# Substitutions in a minibinder against Haliotis rubra hepatic lectin-like protein

The target is the hepatic lectin-like protein of Haliotis rubra, or possibly one domain of it.

Target sequence: MEEKVDVSYVGVQKLEAALSQCAVISTIPITAANTTTSTTTATTTTMTTTENPKVCAAGFIKFEDHCYILELDKTSWGTARSRCRELGADLVSINTEAENDFLLEKVKEYFPPSQQNSEYFWMGMLYASRKYVWADGTDVGFTDFQSGEPNCMKDGTCKAFITTYRSSYEWEDAQSTYDFFYICEKDAF

Starting binder sequence: QRRYYSSPEDRARAYIRTFSRQSRSYSSSDKERARRLLRALLSGEMDPAEIRRELAEAPEASADRVANIIFAQLLVRGLIPPRMVAQ

All structures and binding outcomes here are computed predictions, with no measurements behind them.

Mutant 1. The variant with binder Tyr15 to Leu, Asn68 to Leu and Gln73 to Ile is predicted to be strongly affinity-lowering. Leu15 keeps target Val7 but loses Val10, while Leu68 reaches both. Ile73 cannot make the hydrogen bonds that the glutamine amide forms with the target backbone at Leu70 and Leu72. That loss is a plausible cause, though the three effects cannot be separated.

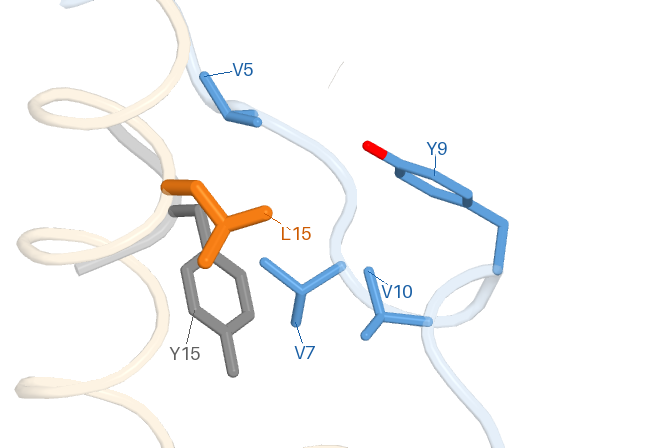
Binder Tyr15 to Leu near target Val7 and Val10, with the old side chain gray, the new one orange and target residues blue. Here and below, any dashes link polar atoms that lie close in one sampled model; the text follows the consensus of the predictions, so the two can differ.

Mutant 2. On this prediction, binder Ser20 to Ala would leave binding about the same. In helix 1, alanine keeps the backbone hydrogen bond to target Lys74 and still fits against Phe111, Glu119 and Phe181. Only the hydroxyl's bond to target Glu119 disappears, so it seems dispensable here. The baseline keeps serine.

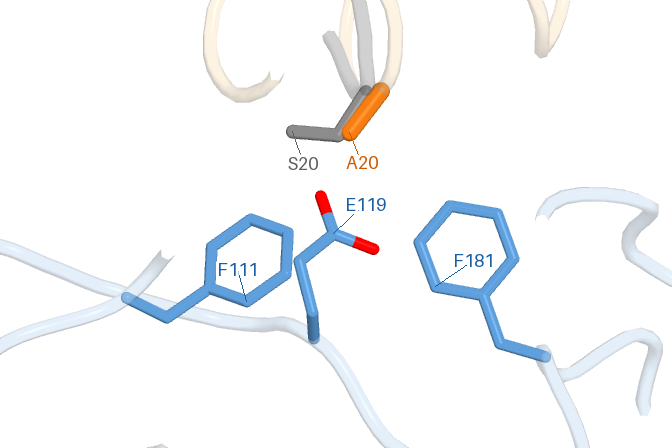
Binder Ser20 to Ala beside target Phe111, Glu119 and Phe181.

Mutant 3. Applied to this binder, Asp64 to Lys is predicted to be detrimental to binding. The helix 4 aspartate lies against target Tyr9 and Gly11 and hydrogen-bonds to the backbone of Val12, whereas lysine only grazes Gly11. A short carboxylate can accept a bond from a backbone amide and a long, positive lysine cannot, which probably explains the drop.

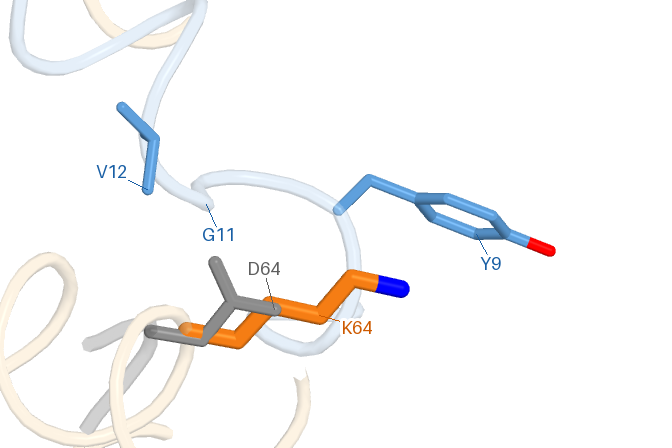
Binder Asp64 to Lys beside target Tyr9, Gly11 and Val12.

Mutant 4. The binder variant Arg17 to Thr is modelled as affinity-preserving. This helix 1 position gives up its contacts with target Tyr110 and Phe111 but forms a hydrogen bond to Gln115. Nearby, binder Arg13 picks up target Pro112 and the backbone of Glu109, so gains may offset losses. The substitution is not kept.

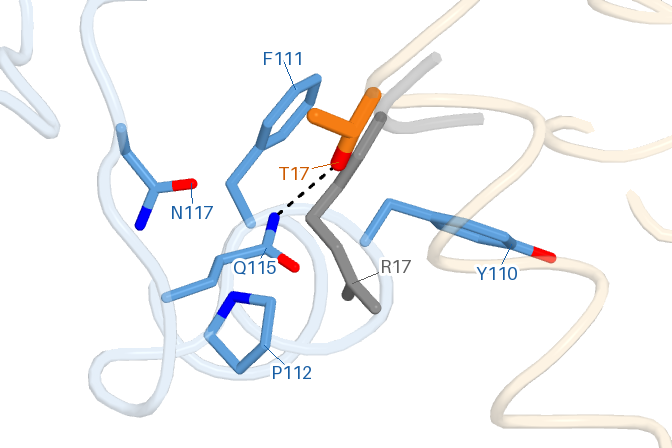
Binder Arg17 to Thr near target Tyr110, Phe111 and Gln115.

Mutant 5. On this prediction, binder Arg35 to Glu, Ala63 to Asp and Leu79 to His would make binding much weaker. In the baseline, Arg35 pairs with target Glu86 beside Arg83, Ala63 skims target Val12, and Leu79 covers target Ala58 and Gly59. Reversing one charge and making two nonpolar positions polar could disturb any of these sites, but the mutant cannot be placed reliably enough to tell.

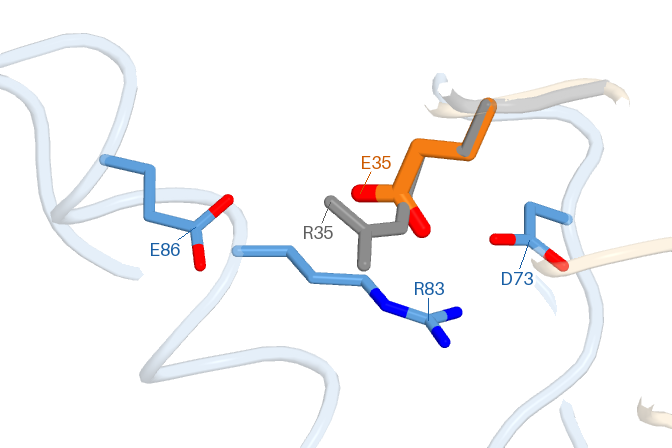
Binder Arg35 to Glu, overlaid on the baseline pose, with target Asp73, Arg83 and Glu86.

Mutant 6. Applied to this binder, Arg77 to Thr is predicted to benefit binding, and the mutant becomes the baseline. In helix 4, threonine stays against target Gly59 and Ile69 but gives up the salt bridge to Glu71. Helix 1 contacts also shift, with binder Ile16 gaining target Phe111 as binder Arg17 loses it. A compact side chain may let the binder settle better, outweighing the lost charge pair.

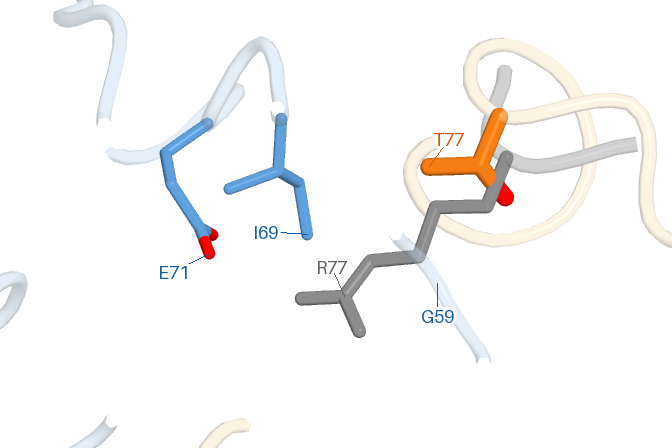
Binder Arg77 to Thr beside target Gly59, Ile69 and Glu71.

Mutant 7. The binder variant Gln22 to Glu is computed to be affinity-enhancing and is carried forward. Glutamine at this helix 1 position hardly reaches target Val7, while glutamate rests against target Tyr9. Elsewhere, binder Arg52 gains a salt bridge to target Glu16. The new carboxylate has no charged partner on the target, so the benefit may come from packing or a small repositioning.

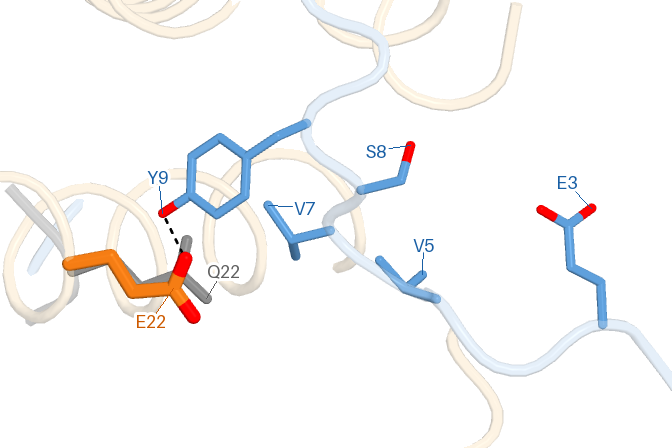
Binder Gln22 to Glu near target Val7, Ser8 and Tyr9.

Mutant 8. On this prediction, binder Ser20 to Arg, Gln73 to Leu and Pro81 to Trp would make binding far weaker. No dependable complex emerges, leaving only the old contacts as clues. Arginine may crowd the site at target Lys74, Glu119 and Phe181, and leucine has no amide to bond with the target backbone at Leu70 and Leu72. Tryptophan adds bulk where the loop proline meets target Cys22.

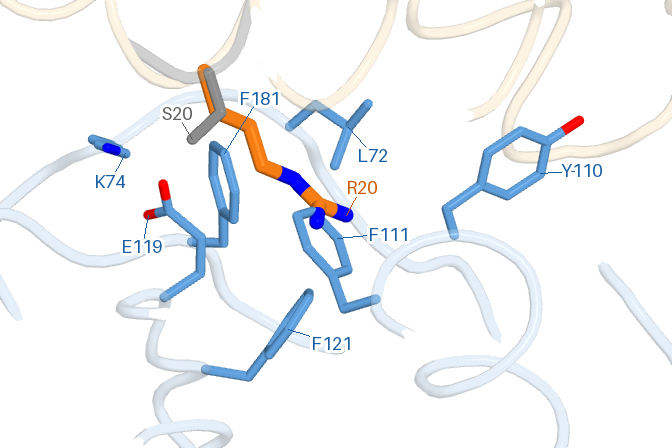
Binder Ser20 to Arg, overlaid on the baseline pose, with target Lys74, Glu119 and Phe181.

Mutant 9. Applied to this binder, Arg24 to Trp is predicted to harm binding. Both side chains lie against target Lys74 from helix 1, and tryptophan removes a close pairing of positive charges. Binder Arg39 loses target Leu87, but other contacts are gained, so the contacts do not explain the decline well.

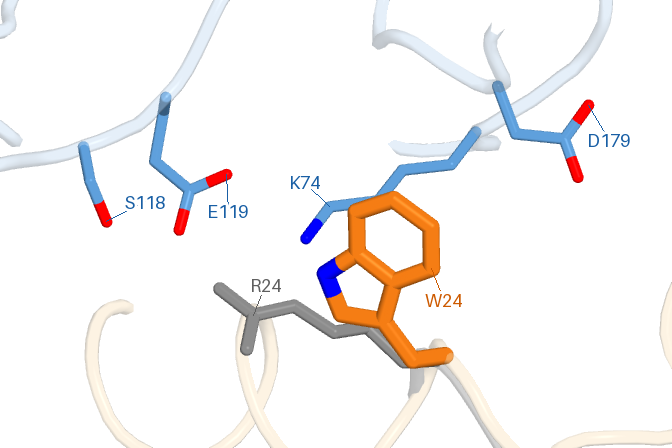
Binder Arg24 to Trp near target Lys74, Ser118 and Glu119.

Mutant 10. The variant with binder Arg13 to Gln, Tyr15 to Phe and Arg24 to Glu is predicted to be affinity-enhancing, and all three helix 1 substitutions join the baseline. Gln13 hydrogen-bonds to the backbone of target Glu109 while keeping Tyr110 and Pro112. Phe15 touches target Val10 as well as Val7. Glu24 turns the like-charge pairing with target Lys74 into a salt bridge. Each change is chemically reasonable, but none can be credited alone.

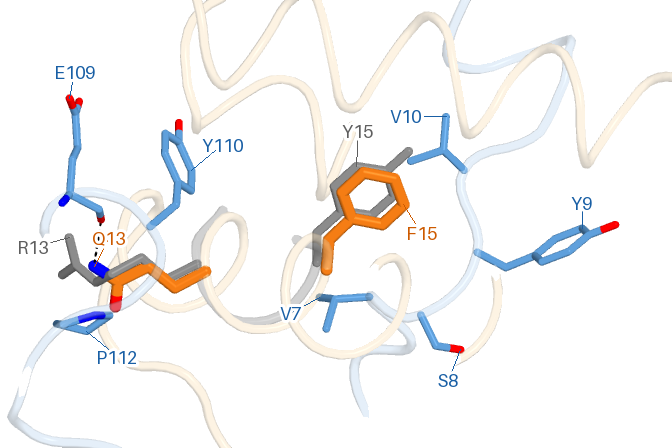
Binder Arg13 to Gln and Tyr15 to Phe with target Val7, Val10, Glu109, Tyr110 and Pro112.

Mutant 11. On this prediction, binder Glu24 to Arg, Glu32 to Ala and Leu42 to Val would make binding weaker. Arg24 again sets a positive charge beside target Lys74, and binder Ser20 loses side-chain hydrogen bonds to target Lys74 and Glu119. Helix 2 changes less: Ala32 drops a marginal contact with target Arg83, and Val42 still meets target Ala58. The charge reversal is the likeliest cause, although it is not isolated.

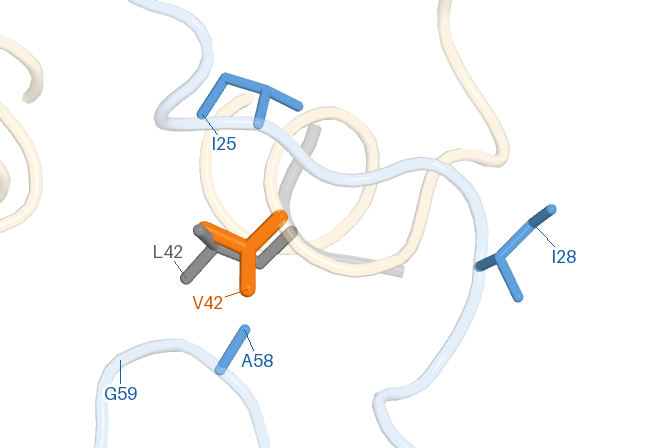
Binder Leu42 to Val near target Ile25, Ile28, Ala58 and Gly59.

Mutant 12. Applied to this binder, Ala63 to Pro is predicted to be neutral for binding. Either residue only brushes target Val12. Proline often disrupts helices, but this spot in helix 4 appears to tolerate it and to contribute little to the interface. Alanine stays in the baseline.

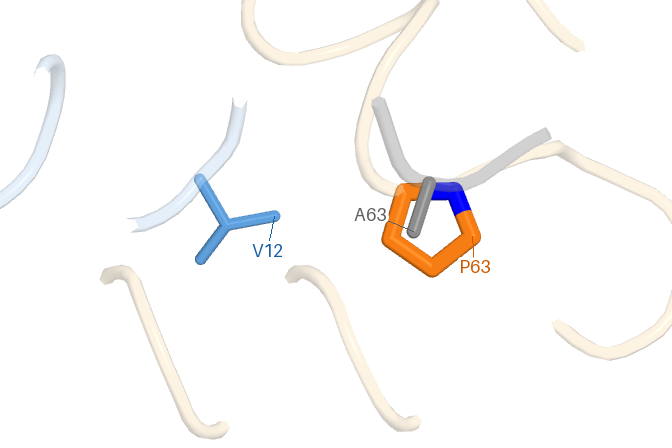
Binder Ala63 to Pro beside target Val12.

Mutant 13. The variant with binder Leu55 to Phe, Asn68 to Phe and Ile70 to Arg is modelled as sharply affinity-lowering, and its position on the target is uncertain. In the baseline, Leu55 and Ile70 make nonpolar contacts with target Val12 and Leu15, while binder Asn68 hydrogen-bonds to the target backbone at Val10 and Gly11. Extra bulk, a lost amide and a charge against leucine could each contribute.

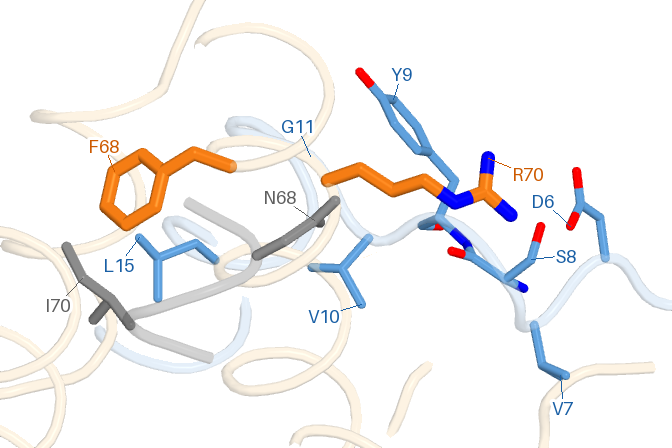
Binder Asn68 to Phe and Ile70 to Arg, overlaid on the baseline pose, with target Val10, Gly11 and Leu15.

Mutant 14. On this prediction, binder Ser20 to Gln would make binding much weaker. Glutamine still hydrogen-bonds to target Glu119 but loses the bonds to Lys74 and the contact with Phe181. Binder Glu24 no longer rests on target Lys74, and binder Lys31 loses its salt bridge to target Asp73. Since alanine is tolerated in the starting design, the likely problem is size, with the longer side chain pushing its neighbours off the target.

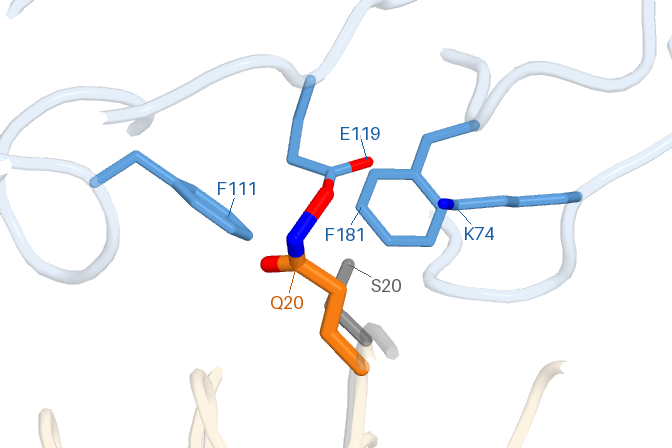
Binder Ser20 to Gln beside target Lys74, Phe111, Glu119 and Phe181.

Mutant 15. Applied to this binder, Ala14 to Pro is predicted to be detrimental to binding. Alanine sits against target Val7, which proline scarcely reaches, and binder Ala12 loses target Tyr110. Proline lacks the backbone amide hydrogen that a helix relies on, so it may distort this closely engaged stretch of helix 1.

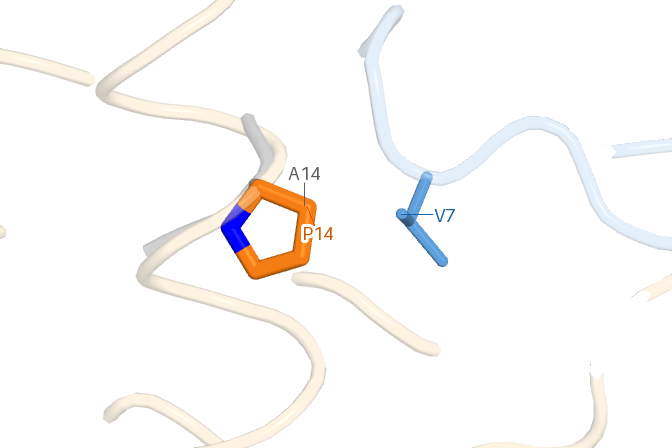
Binder Ala14 to Pro beside target Val7.

Mutant 16. The variant with binder Phe19 to His, Leu42 to Asn and Asp64 to Tyr is computed to be strongly affinity-lowering, with no trustworthy bound arrangement. In the baseline, Phe19 lightly touches target Leu72, Leu42 meets target Ala58, and Asp64 hydrogen-bonds to target Tyr9 and the Val12 backbone. Harm from losing the aspartate would agree with mutant 3, but the two polar replacements may share the blame.

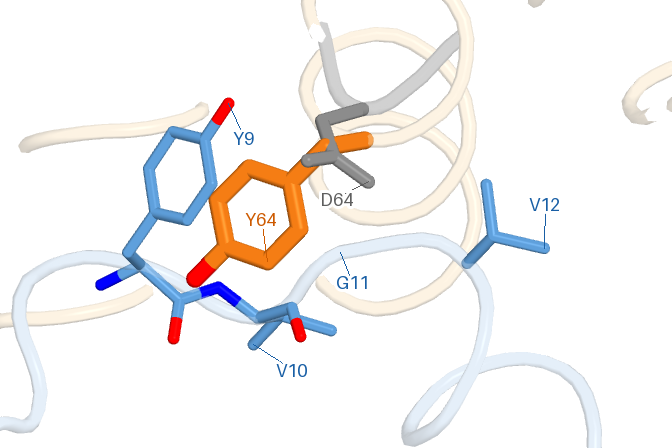
Binder Asp64 to Tyr, overlaid on the baseline pose, with target Tyr9, Gly11 and Val12.

The best design overall is mutant 10, which carries Arg13 to Gln, Tyr15 to Phe, Gln22 to Glu, Arg24 to Glu and Arg77 to Thr. It is predicted to bind far better than the starting binder, with a confidently modelled interface.

Final binder sequence: QRRYYSSPEDRAQAFIRTFSRESESYSSSDKERARRLLRALLSGEMDPAEIRRELAEAPEASADRVANIIFAQLLVTGLIPPRMVAQ

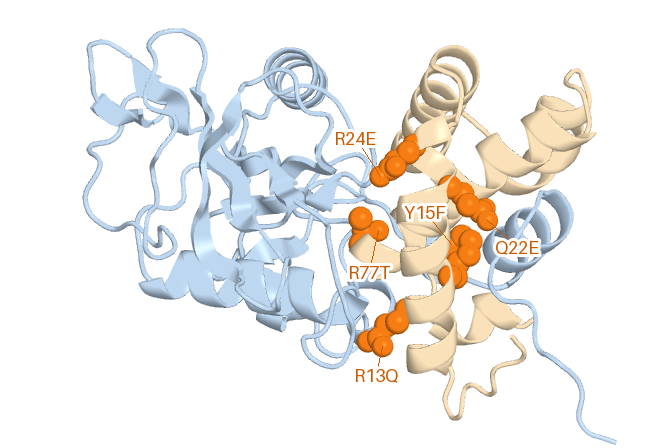
The whole final complex, with the target pale blue, the binder pale orange and side chains that differ from the start as orange spheres.

The predictions favor an interface carried mainly by binder helices 1 and 4. Nonpolar side chains cover the target's hydrophobic patches: binder Phe15 meets target Val7 and Val10, binder Ile16 and Val76 meet target Leu72 and Tyr110, and binder Ala67, Ile70 and Phe71 surround target Leu15. Exposed target backbone suits hydrogen-bonding side chains at binder Asp64, Asn68 and Gln73, though only Asp64 is tested alone.

The predictions also favor a small residue at binder position 20, glutamate at 22 and threonine over arginine at 77. Glutamate at 24, facing target Lys74, has support only from combined substitutions. They argue against a long side chain at binder position 20, proline at 14, tryptophan at 24 and lysine at 64, and, less certainly, against nonpolar replacements for the amides at 68 and 73.